User: The target is a SnoaL-like domain-containing protein from Bacteroidota.

Target sequence: MQTKEELRNLIDAYAYLGDEKKISEQMGLFTPDATYKVYMNGNLVAETVGTQNLEHEFNGHASQVKTYFTLNGQHTVKIDGASATGVSFSQIKMIRGSEGPDVLTDYSVKYEDTYVLENGKWFIKARIGHFVIVEARPLAQ

Starting minibinder: MTARERLLAELYEALSNFQAELRGYKRQLSESSSGKERADLKAYIFQTEGLVDRVQNHIAKAEQ

Advisor: Every structure and binding effect discussed here is a prediction, and nothing is measured.

User: The first mutant is A43V/Y44I, in the binder's second helix. A43 rests against target V103, R137 and P138, and Y44 against target A136. What happens?

Advisor: It scores far below the starting design, which remains the parent, and has no reliable docked structure. Both new residues branch at the beta carbon, which may suit neither the helix nor the available space.

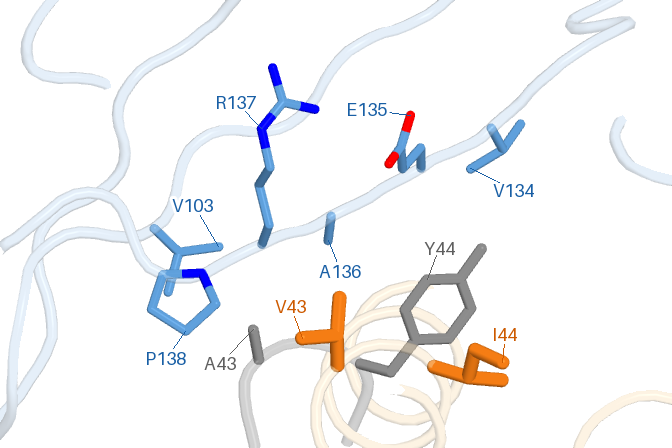
A43V/Y44I near target V103 and A136 to P138, with old side chains gray, new ones orange and target residues blue. These views use one predicted model apiece and draw its polar contacts as dashes; a bond that most other predictions lack is treated as absent in the text.

User: What about L11V/F46L? L11, in the first helix, touches target L44, while F46 in the second lies against target R96 and V103.

Advisor: The calculation strongly disfavors it and cannot place it with confidence. Both swaps shrink a hydrophobic side chain, so either could leave a gap.

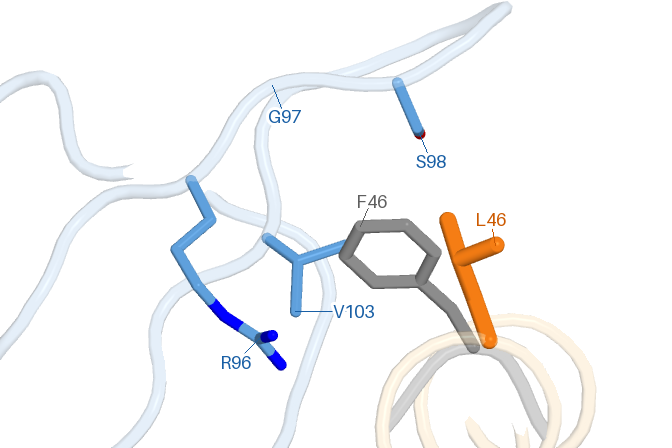
F46L overlaid on the parent's pose, near target R96 and V103.

User: And L7I/Q47R? L7 contacts target E47. The binder's Q47 hydrogen-bonds to target R96 and Y107 and touches A136.

Advisor: Predicted affinity is much lower, and the binding mode is uncertain. An arginine beside target R96 could be repelled, though the isoleucine may contribute too.

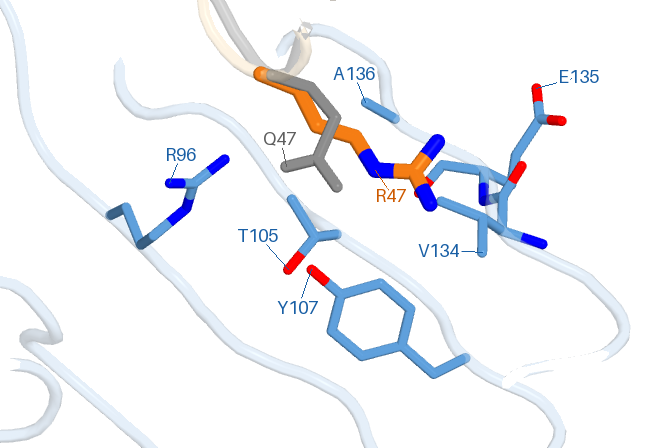
Q47R overlaid on the parent's pose, near target R96, Y107 and A136.

User: Binder A39 only grazes target P138. What does A39E do?

Advisor: It is expected to hurt badly, and no dependable complex emerges. So marginal a contact does not explain the loss.

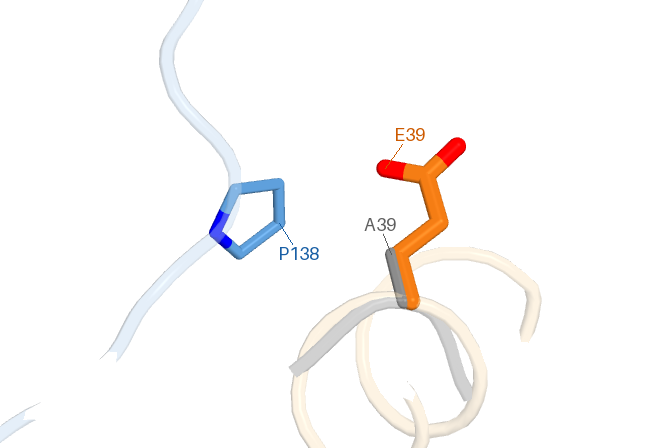
A39E overlaid on the parent's pose, beside target P138.

User: How about Y44K, replacing the ring that rests on target A136?

Advisor: It scores far below the parent, with no clear docking position. In this design the ring may supply packing that a flexible lysine cannot.

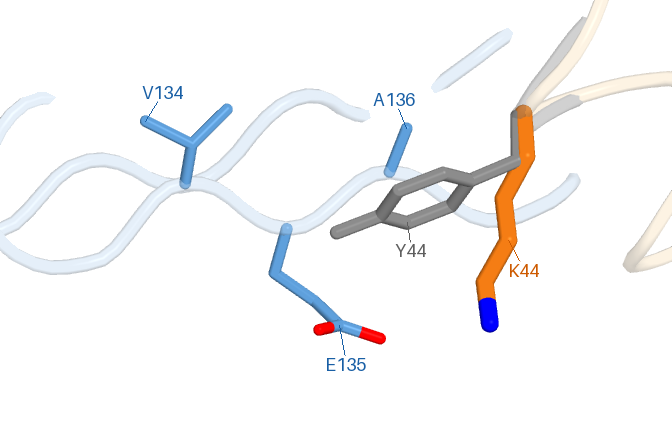
Y44K overlaid on the parent's pose, near target V134 to A136.

User: R54, in the second helix, touches target V45 and H61 and forms a salt bridge with target E57. How does R54L fare?

Advisor: It is strongly favored by the calculation and becomes the parent. L54 keeps only the V45 contact, but binder L11 now reaches V45 too, and binder K61 takes over the salt bridge to E57. Leucine probably completes a hydrophobic cluster around V45 better than a charged side chain does.

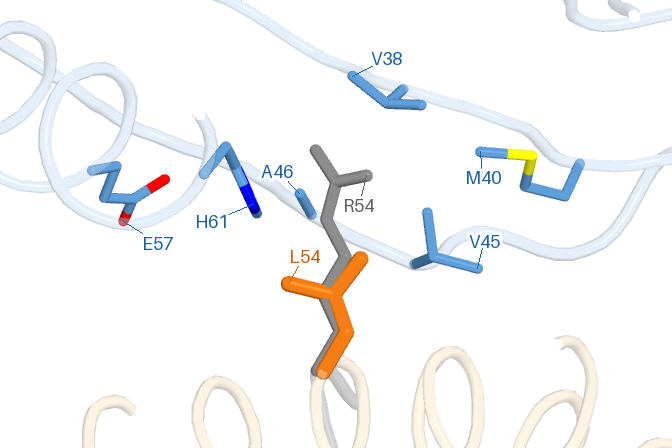
R54L near target V45, E57 and H61.

User: On that parent, what about A43H/H58V? A43 sits by target V103 and R137, while H58 touches target A46 and hydrogen-bonds to E57.

Advisor: Predicted affinity falls sharply, and the complex is poorly defined. Histidine may crowd the alanine's site, and valine cannot make the side-chain hydrogen bond, but the two effects cannot be separated.

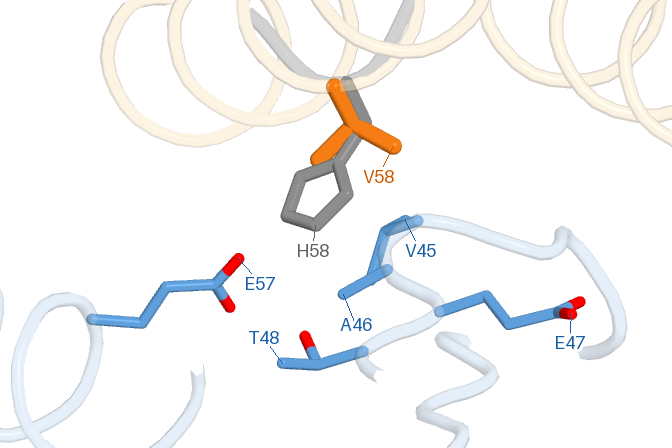
H58V overlaid on the parent's pose, near target A46 and E57.

User: And E10Y/A39D? E10 lies against target L44, and A39 just brushes target P138.

Advisor: The pair is heavily disfavored by the calculation and yields no trustworthy structure. An acid at 39 again accompanies a loss, although the bulky tyrosine could also be responsible.

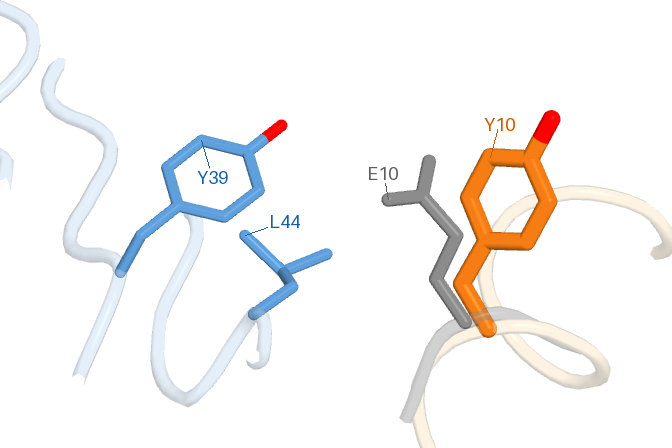
E10Y overlaid on the parent's pose, near target Y39 and L44.

User: What does L7F/L51M do? L7 touches target E47, and L51 touches target M40.

Advisor: It scores well below the parent. F7 adds target L44 and M51 adds V45, but binder L11 loses L44 and binder F18 loses N43. The new side chains seem to displace existing packing.

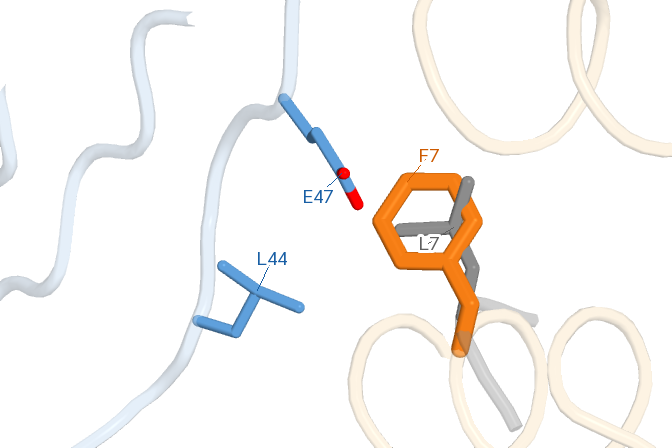
L7F near target L44 and E47.

User: Next is A14S/N57R. A14, in the first helix, touches target N43, and N57 in the second has no lasting target contact.

Advisor: Predicted affinity is higher, and both swaps pass into the new parent. S14 keeps N43 and hydrogen-bonds to the backbone of target L44, while R57 forms a salt bridge with target E57. Binder K61 loses its own bridge, and Q47 its bond to target R96. Either new interaction could account for the gain, with serine adding a hydrogen bond for little extra bulk.

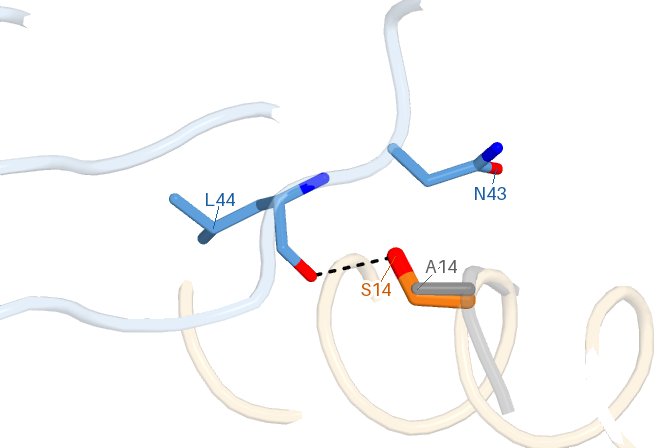
A14S beside target N43 and L44.

User: What about S14A/L54F? S14 holds that backbone bond, and L54 rests on target V45.

Advisor: It is expected to hurt considerably. The backbone bond goes, and F54 spreads onto target A46. Binder L7 gains target L44 and Q47 bonds to R96 and T105, but L11 loses L44 and F18 loses N43. The missing hydroxyl or the larger ring may unsettle the first helix.

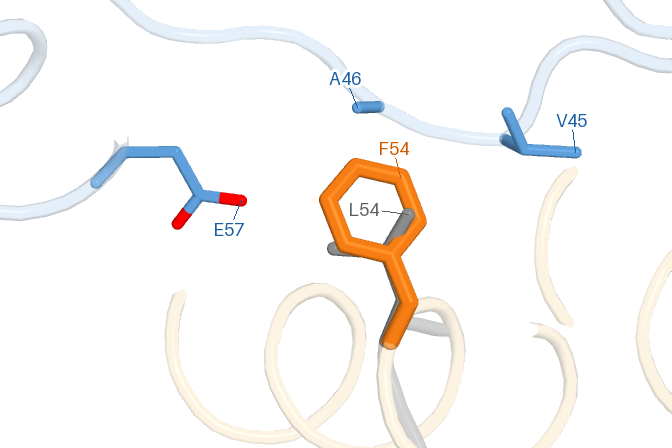
L54F near target V45, A46 and E57.

User: And L7I/L54Y, at the residues touching target E47 and V45 respectively?

Advisor: It scores far below the parent. I7 keeps its contact. Y54 touches target V45, A46 and H61 and hydrogen-bonds to E57 and H61, while binder R57 loses its salt bridge. Both mutants with a ring at 54 suggest crowding, though each carries a second swap.

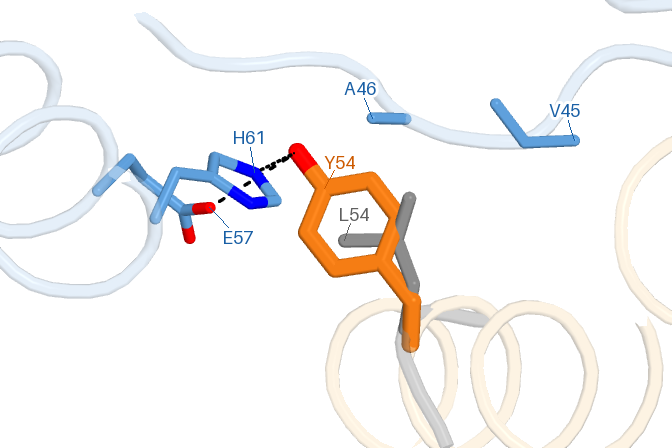
L54Y near target V45, A46, E57 and H61.

User: F18, in the first helix, lies across target N43 and V45. How does F18W do?

Advisor: Predicted affinity is much lower. W18 also reaches target M40, but binder L11 loses V45 and S14 loses its packing against N43. The larger ring probably pushes its neighbors off the target strand.

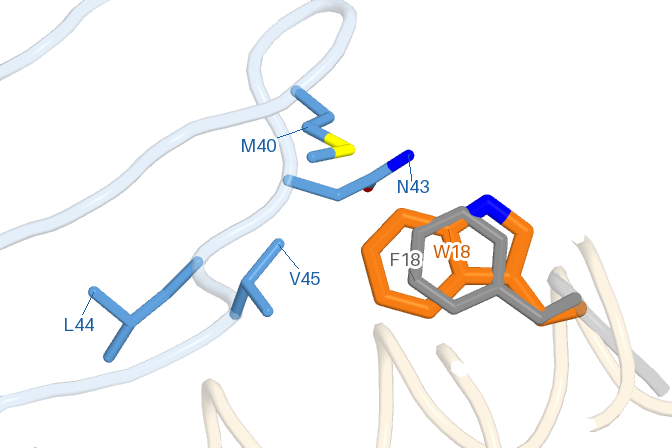
F18W near target M40, N43 and V45.

User: What about H58E/K61Y? H58 touches target A46 and hydrogen-bonds to E57 and the E47 backbone. K61 only skims target E47, T48 and E57.

Advisor: It is disfavored by the calculation. E58 keeps A46 but loses both hydrogen bonds and brings a negative charge close to target E57. That repulsion may outweigh the bonds gained, from Y61 to target N53 and from Q47 to target R96.

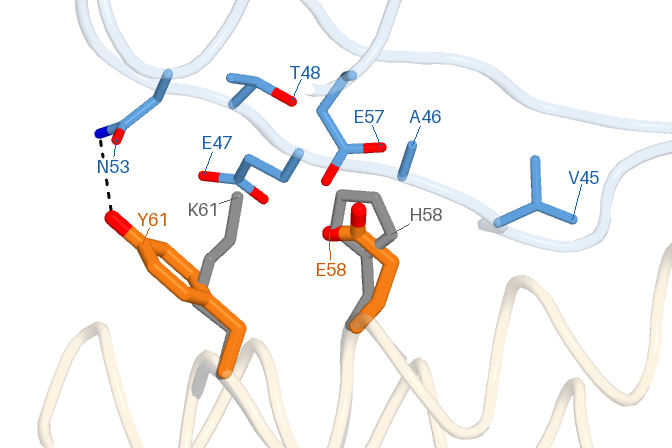
H58E/K61Y near target A46, E47, N53 and E57.

User: A43 currently touches target V103 and R137. What does A43L do?

Advisor: It is expected to hurt substantially. L43 touches the same residues, but the binder shifts: L11 loses target V45, S14 its packing on N43, and Y44 its contact with A136. This single swap suggests there is little room beyond a methyl group.

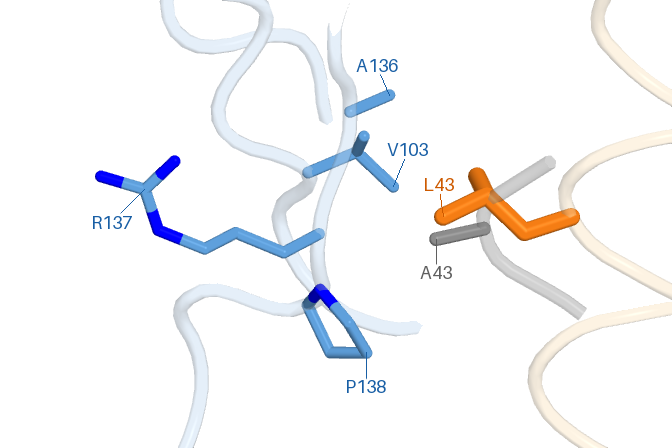
A43L near target V103 and A136 to P138.

User: And A43R/Y44F, changing that alanine along with the tyrosine on target A136?

Advisor: It scores far below the parent and has no convincing bound position. Arginine is long and would sit beside target R137, making it a likelier cause than the missing tyrosine hydroxyl.

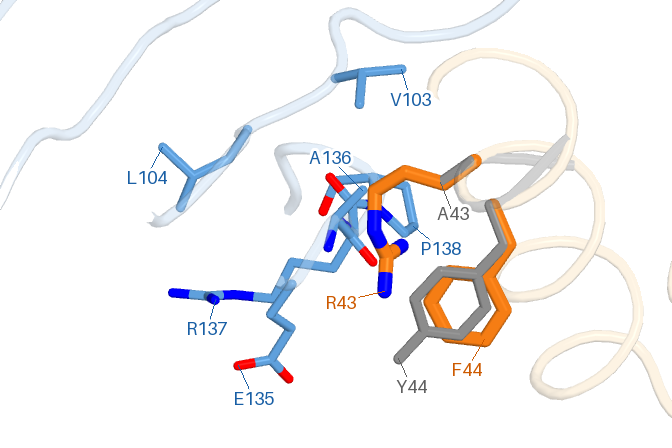
A43R/Y44F overlaid on the parent's pose, near target V103, A136 and R137.

User: How about L11W/S14V? L11 touches target L44 and V45, while S14 touches N43 and bonds to the L44 backbone.

Advisor: The calculation strongly disfavors it, leaving the docking unresolved. Tryptophan may be too large against the strand, and valine has no hydroxyl for the bond.

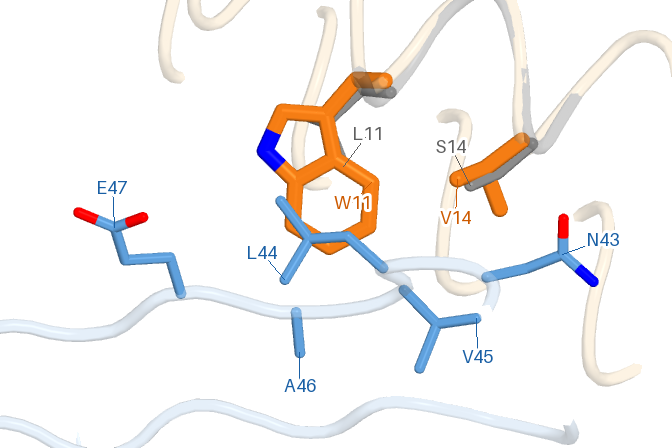
L11W/S14V overlaid on the parent's pose, near target N43 to V45.

User: What about Y44K/Q47H? Both old residues touch target A136, and Q47 hydrogen-bonds to target Y107.

Advisor: It scores above the parent and replaces it. H47 keeps the hydrogen bond and lies against target T105, Y107 and A136. K44 hardly reaches A136, and binder L11 loses V45. The histidine ring may make up for the lost tyrosine packing. Y44K alone was expected to hurt, but in a different parent, so the credit remains uncertain.

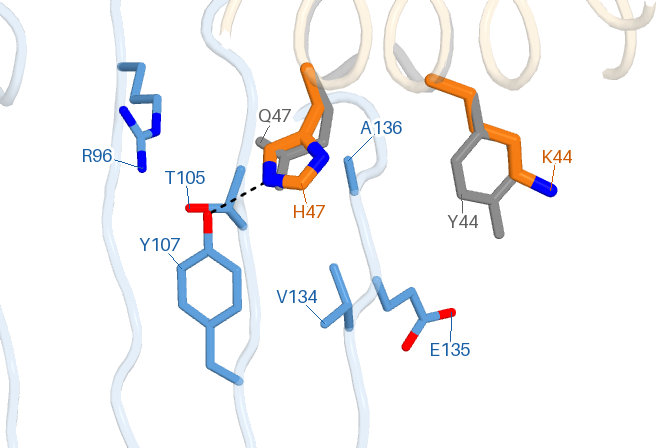
Y44K/Q47H near target T105, Y107 and A136.

User: Which design is best overall?

Advisor: That one, carrying A14S/Y44K/Q47H/R54L/N57R. Its predicted affinity is far higher than the starting design's, and its interface is confidently modelled.

Final sequence: MTARERLLAELYESLSNFQAELRGYKRQLSESSSGKERADLKAKIFHTEGLVDLVQRHIAKAEQ

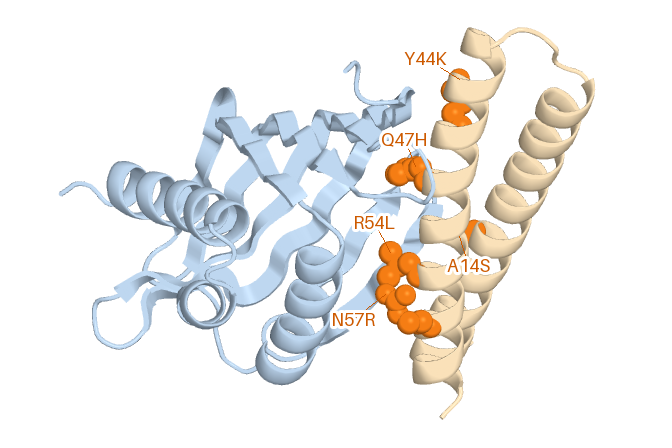
The final complex, with the target pale blue, the binder pale orange and side chains changed from the start as orange spheres.

User: So what does this target want from a binder?

Advisor: The predictions favor closely fitting hydrophobic residues around target M40, L44 and V45: binder L11, F18, L51, V55 and especially L54, the one swap that is expected to help on its own. Binder L7 and E10 add packing along that strand.

Polar groups are favored at its edges, with S14 bonding to the target's L44 backbone, N17 to N43, and H58 to E57 and the E47 backbone. Binder R57 arrives in a favored pair, but its salt bridge is not a steady feature of the final model.

On the other patch, the predictions favor a tiny A43 against target V103, R137 and P138, an aromatic F46 by R96, and H47 both packing against and bonding to Y107.

They argue against enlarging binder positions 18 or 43, or placing an acid at 39. Less certainly, since these come from paired swaps, they disfavor rings at 7, 11 or 54, an acid near target E57, and arginine near target R96 or R137. Extra contacts at one position often come at the cost of packing elsewhere.